Mutating a minibinder against an Aphidius gifuensis SWIM domain protein

A phenylalanine on one of the target's loops lies against both of the binder helices that form this interface. The target is zinc finger SWIM domain-containing protein 7-like isoform X1 from Aphidius gifuensis, possibly just one domain of it, and the minibinder has 68 residues. No affinity has been measured here: structures and outcomes alike are computed predictions.

Target sequence: MNKHNDNPSTSTTIDNIISQEFPDIAKHVLQESAVEFLKQNKFTDSILKKLVDIFGDVFERALKLYETKRVTKIIAFDPVQKGTLKDIYESRWLIEVKGLTGECYTLFPNVNFCSCYSFRYHVLGDQSELTCKHLLAAWLANLDTKKLNINSLTPVQFKNLLHYQVTYIQDESTN

Starting binder: MKKEEAREIVREAFKRMRKELKRKGKSKNWYIVLDQFEKFLLETVDLDVEDVILKLQIFKKFLEEAIK

Here is the predicted structure of the unmutated complex.
């Protein structure tokens, strides 16, 4: 049975930021929002109200990042992409979210993680927030790709970007 | 060769990180993040070993700073 089953790998991308530890109502609203966006090609007022009810101010701040196109998907482009290596292409990207003061935060596929203060102190620390505005903005932009900037790099350029990020993070090390 | 070495590096790094989380009494949200990231790296190691190691290094540096 060598059937290719489905090619809707975009659905797994939409689920990247949803944690299994989210309350069931939050998971349901996120899933409902994605379904409604695919049907309506917009976030309806009803859905926006539900998202604000669930995520509060974090969602409103995420909307601002999303609406002002602060989310960039960086893709490692391989011109010989013809085959069954979809997993490589779907995992050889990252997202950068540019904050209002110029900071850039890197998000990885299938991982609910951000290095920002809100994630560090309010998601990981006091657990007062389910996620941060950068992850929500990325989720919005991946649904509404008109708000998503695309930057295609060669595989070599992509590795160089990763090397830079390792070095930049180490820049604050005193040892 | 490289793939199996990379898997072992990833597994050992996350084992040490979980020990540190336990020692510091960190909440479940920390472990959920570690589980997701480890899964992501292990699922992609067969496709590109060097990317996996670099992404691991990026995450390790964040964790070392955040766990303080």
């Amino acid at each position: 049975m060598n059937k290719h089953n489905d090619n809707p790998s975009t659905s797994t991308t939409i689920d990247n930021i949803i944690s299994q530890e989210f309350p069931d109502i939050a998971k349901h609203v996120l899933q409902e929002s994605a379904v409604e966006f695919l049907k309506q090609n917009k976030f309806t007022d009803s859905i926006l109200k539900k998202l604000v009810d669930i995520f509060g101010d974090v969602f409103e701040r995420a909307l601002k990042l999303y609406e002002t196109k602060r989310v960039t998907k960086i893709i490692a482009f391989d011109p010989v992409q013809k085959g069954t290596l979809k997993d490589i292409y779907e995992s050889r990207w990252l997202i950068e979210v540019k904050g209002l003061t110029g900071e850039c935060y890197t998000l990885f596929p299938n991982v609910n993680f951000c290095s920002c203060y809100s994630f560090r102190y309010h998601v990981l620390g006091d657990q007062s927030e389910l996620t941060c505005k950068h992850l929500l903005a990325a989720w919005l932009a991946n649904l509404d790709t008109k708000k998503l900037n695309i930057n295609s790099l060669t595989p070599v350029q992509f590795k160089n970007l990763l090397h830079y990020q390792v070095t930049y993070i180490q820049d604050e090390s005193t040892n | 060769m490289k793939k199996e070495e990379a898997r072992e590096i990833v597994r050992e790094a996350f084992k040490r990180m979980r020990k540190e989380l336990k020692r510091k009494g960190k909440s479940k949200n920390w472990y959920i993040v570690l589980d997701q990231f480890e899964k992501f790296l292990l699922e992609t190691v067969d496709l590109d070993v060097e990317d996996v190691i670099l992404k691991l290094q990026i995450f390790k540096k964040f964790l070392e700073e955040a766990i303080k």

That phenylalanine is target F108, and it meets binder helices 2 and 3. Every mutation is made in the binder, on the current lead, which at first is the starting design.

With F59→Y in helix 3, the binder is predicted to bind less strongly. F59 packs against target F113, whereas tyrosine finds no steady partner. The added hydroxyl may fit poorly in this nonpolar spot.

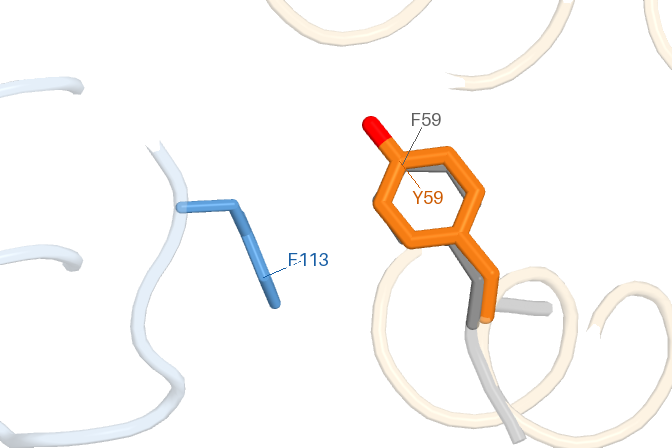
F59→Y beside target F113, with the old side chain gray, the new one orange and target residues blue. The close-ups each come from a single predicted structure, whose polar contacts are dashed; the discussion ignores those that don't recur across predictions.

F37→Y, in helix 2, impairs predicted binding. Both rings rest on target F108 and V111, so the local contacts offer no explanation. Burying a hydroxyl without a hydrogen-bond partner is one possible cost.

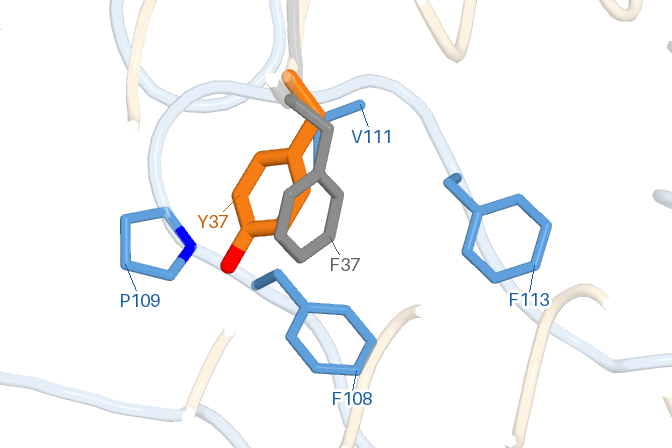
F37→Y with target F108, P109, V111 and F113.

For L54→Y in helix 3, the computed verdict is a large impairment. Leucine sits against target L162 and H163, while tyrosine keeps L162 but trades H163 for K159. The ring may be too bulky where these helices meet.

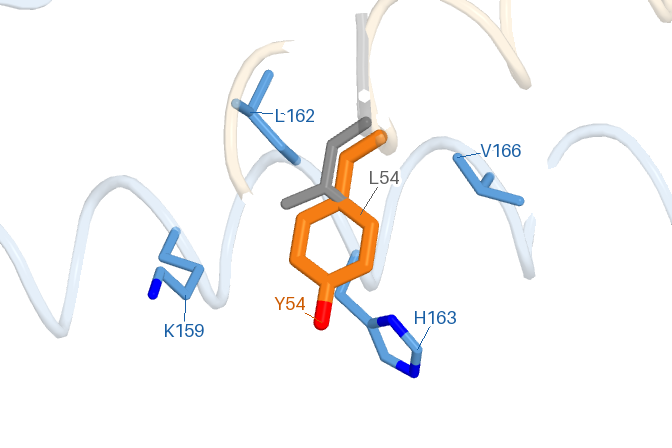
L54→Y with target K159, L162, H163 and V166.

The K28→S variant, changed in helix 2, is predicted to perform on a par with the current lead. Serine gives up the salt bridge to target E21, which suggests that this charge pair contributes little.

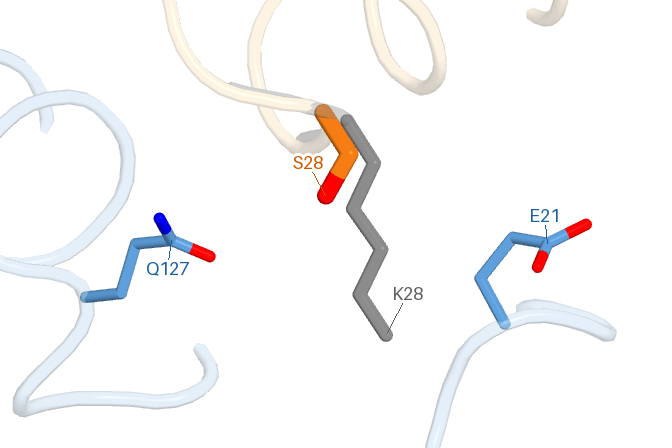
K28→S with target E21 and Q127.

With F40→Y in helix 2, the modelled grip is tighter. Tyrosine keeps phenylalanine's packing on target F108, P109 and V111, and binder L47 now touches target S91. The hydroxyl makes no steady new bond, so the reason for the gain is unclear. This variant becomes the current lead.

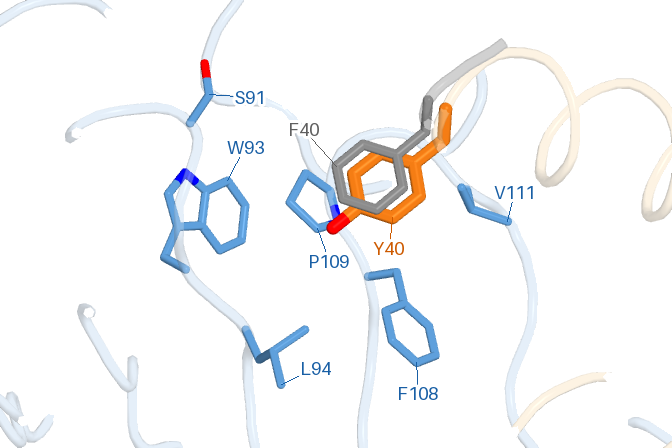
F40→Y with target S91, L94, F108, P109 and V111.

The S27→T variant is expected to be about as good a binder as the current lead. Both side chains hydrogen-bond from this loop position to the backbone of target L124. Threonine also packs on target Q127, to no evident benefit.

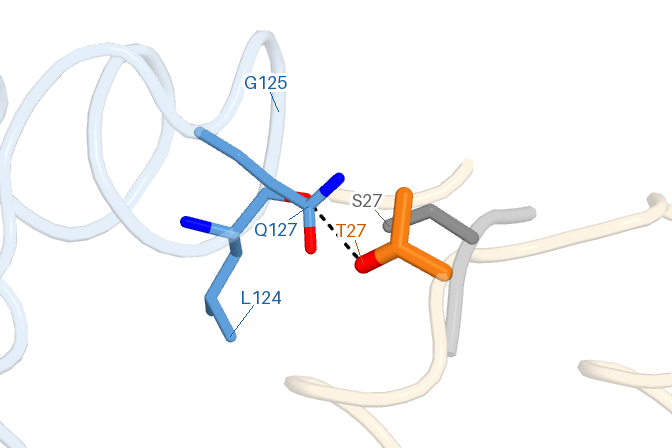
S27→T with target L124, G125 and Q127.

If helix 2 carries T44→N, the binder is predicted to bind less strongly. Neither residue has a steady target contact in this background, so the interface leaves the loss unexplained. Asparagine's poor fit to helices could play a part.

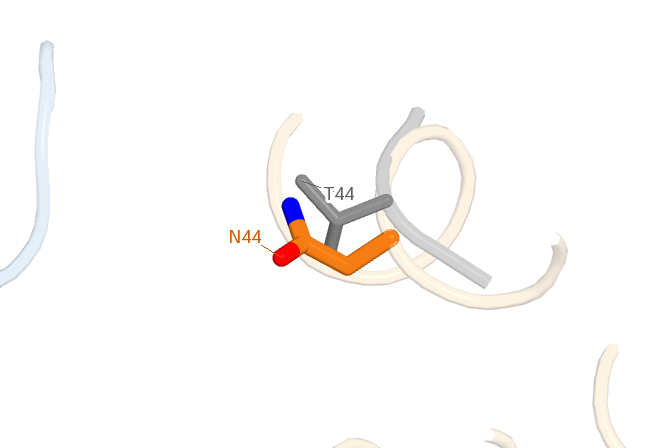
T44→N, with no target residue close enough to be drawn.

F37→I leaves predicted binding about where it is. Isoleucine packs on target F113 in place of F108 and V111, while binder I58 and F59 pick up F108. The neighbors seem able to compensate for a smaller side chain that is still nonpolar.

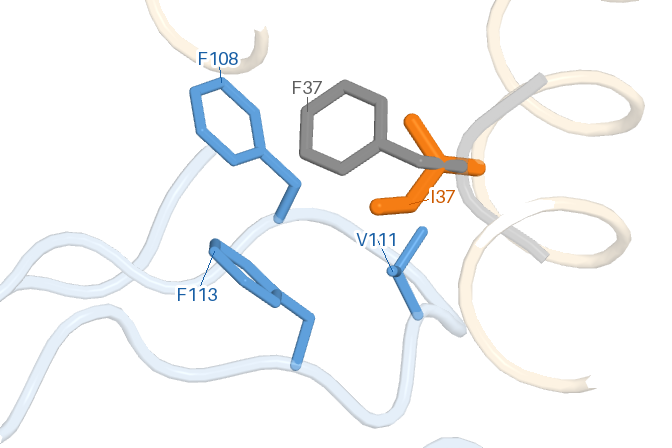
F37→I with target F108, V111 and F113.

For K55→E in helix 3, the computed verdict is improvement. Glutamate keeps lysine's packing on target F108 and L162 and adds a salt bridge to target R92. That arginine loses its bridge to binder D48, but gains a hydrogen bond from Y40 and packing from T44. Reversing the charge probably lets it settle into the interface. The current lead now carries both F40→Y and K55→E.

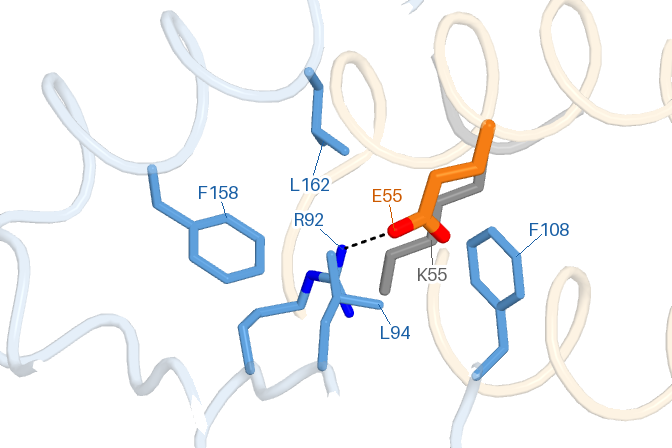
K55→E with target R92, F108, F158 and L162.

The F59→N variant is predicted to perform far worse than the current lead. Asparagine touches target F108 instead of F113, and binder N29 and W30 lose their hydrogen bonds to the backbone of target V123 and L124. A small polar residue here apparently unsettles that end of the interface.

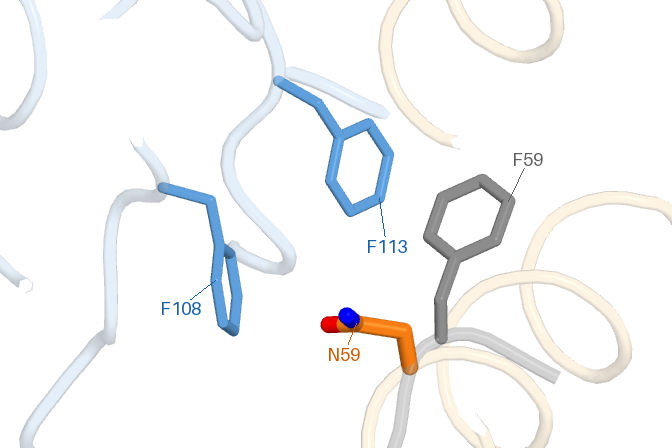
F59→N with target F108 and F113.

With E55→P, the modelled grip is much looser. Proline still touches target F108, but the R92 salt bridge and L162 packing disappear, as do the contacts of binder Y40 and T44 with R92. Lacking a backbone NH, proline may also distort helix 3.

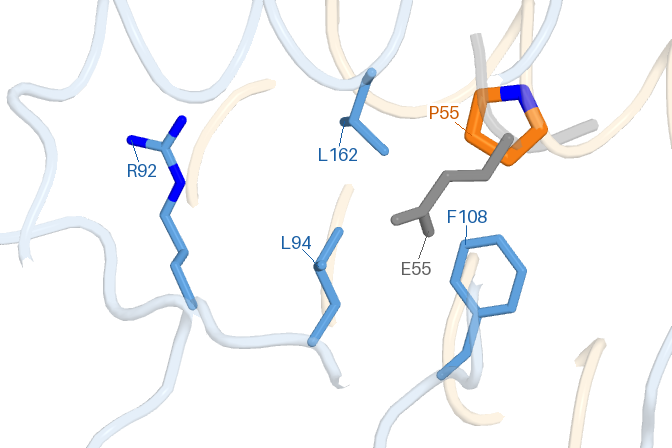
E55→P with target R92, L94, F108 and L162.

The K61→R variant is expected to bind about as well as the current lead. Lysine only grazes target I169 from helix 3, while arginine hydrogen-bonds to the backbone of target V166. A bond at the rim, competing with water, may be worth little.

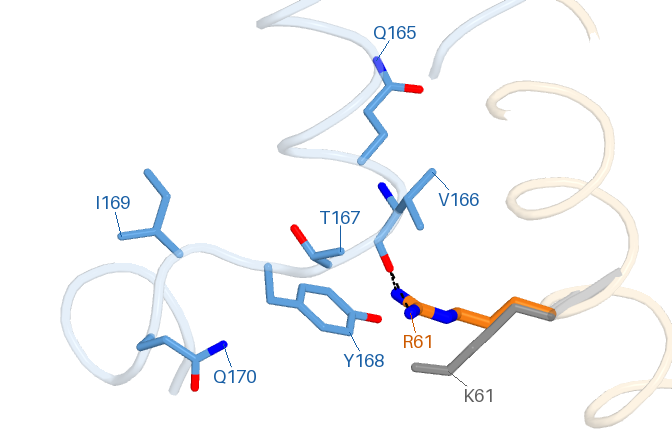
K61→R with target Q165, V166, I169 and Q170.

With F59→L, the binder is predicted to bind far less strongly. Leucine loses target F113 and finds no other steady contact, and binder W30 and F62 lose a hydrogen bond and packing, respectively, at target L124. Being nonpolar is evidently not enough: with tyrosine and asparagine also failing, the position seems to need phenylalanine's size and plain ring.

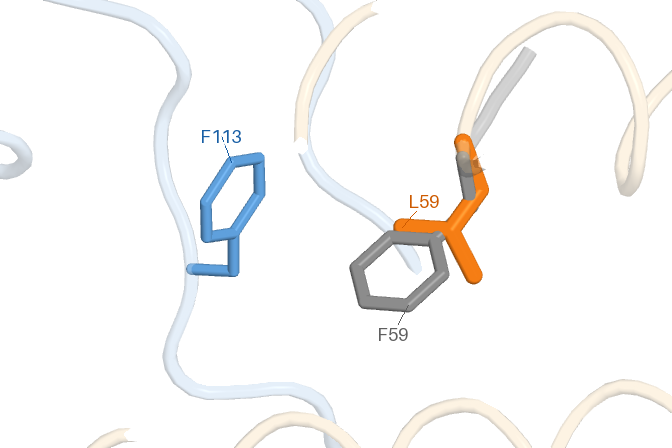
F59→L beside target F113.

W30→F, in helix 2, makes little difference to predicted binding. Phenylalanine still packs on target L124 but cannot donate tryptophan's hydrogen bond to its backbone. That bond looks dispensable when the packing remains.

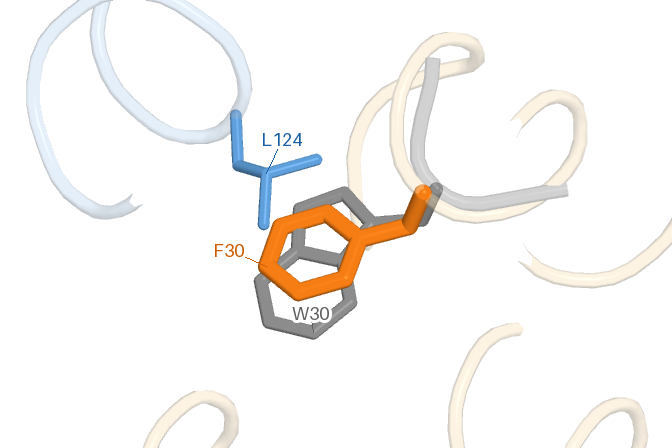
W30→F beside target L124.

For E50→D in helix 3, the computed verdict is essentially no change. The shorter acid keeps the same charge and still lies against target K159, so length seems unimportant here.

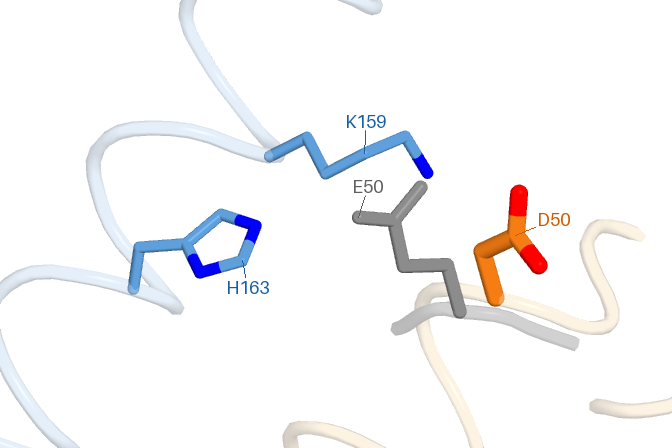
E50→D with target K159 and H163.

The Y40→L variant is predicted to perform worse than the current lead. Leucine retains target F108, P109 and V111 but cannot hydrogen-bond to R92. Elsewhere, binder D51 comes away from target F158, and binder F62 from target L124. The cost could lie in the missing bond or in altered packing.

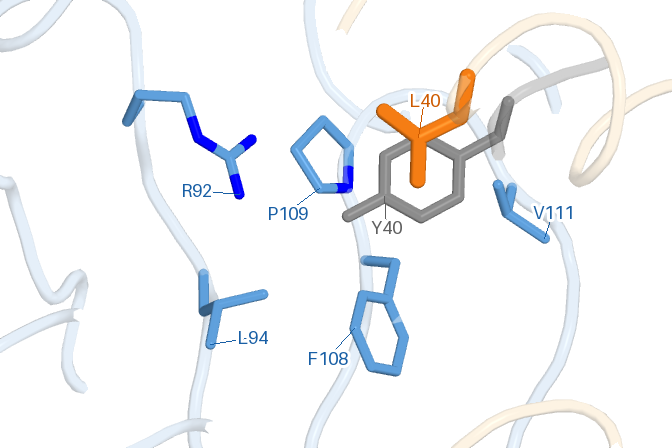
Y40→L with target R92, F108, P109 and V111.

With Y40→I, the modelled grip is hardly tighter or looser. Isoleucine exchanges all of tyrosine's contacts for packing on target N110, while binder I58 picks up target F108. The R92 hydrogen bond therefore appears not to be essential, and the contacts do not show why isoleucine fares better than leucine.

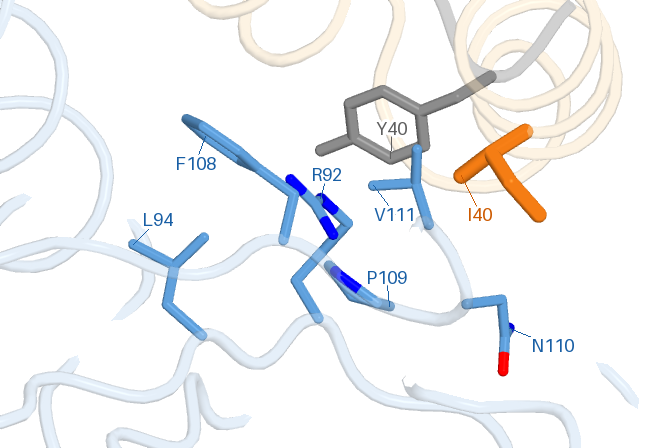
Y40→I with target R92, F108, P109, N110 and V111.

The Q36→Y variant, changed in helix 2, is expected to be about as good a binder as the current lead. Glutamine packs on target V111 and hydrogen-bonds to the backbone of N112, whereas tyrosine merely brushes S19, Q20, N110 and V111. This edge position seems tolerant.

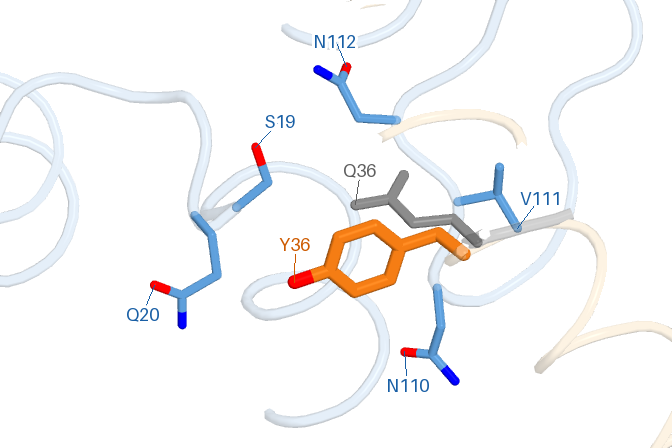
Q36→Y with target S19, Q20, N110, V111 and N112.

The best design overall carries only F40→Y and K55→E. It is predicted to bind far better than the starting design, and its interface is modelled with confidence.

Final binder: MKKEEAREIVREAFKRMRKELKRKGKSKNWYIVLDQFEKYLLETVDLDVEDVILELQIFKKFLEEAIK

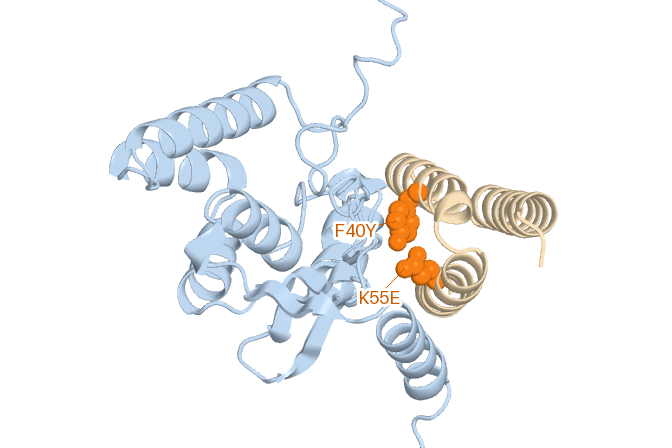
The final complex, with the target pale blue, the binder pale orange and the side chains changed by F40→Y and K55→E as orange spheres.

The predictions favor a binder that covers the target's nonpolar patch of F108, V111 and F113 and offers negative charge to the nearby R92. On the binder, that means phenylalanine at 59, phenylalanine or isoleucine at 37, and leucine rather than tyrosine at 54, against target L162. Glutamate is favored at 55, where it joins binder D51 in pairing with R92. Tyrosine suits 40, although isoleucine does about as well. Binder positions 27, 28, 30, 36, 50 and 61 each tolerate the one substitution tried, and gaining or losing a polar bond there barely moves predicted binding. The changes the predictions disfavor are tyrosine at 37 or 54, leucine at 40, asparagine at 44, proline at 55, and any of the tested replacements for F59.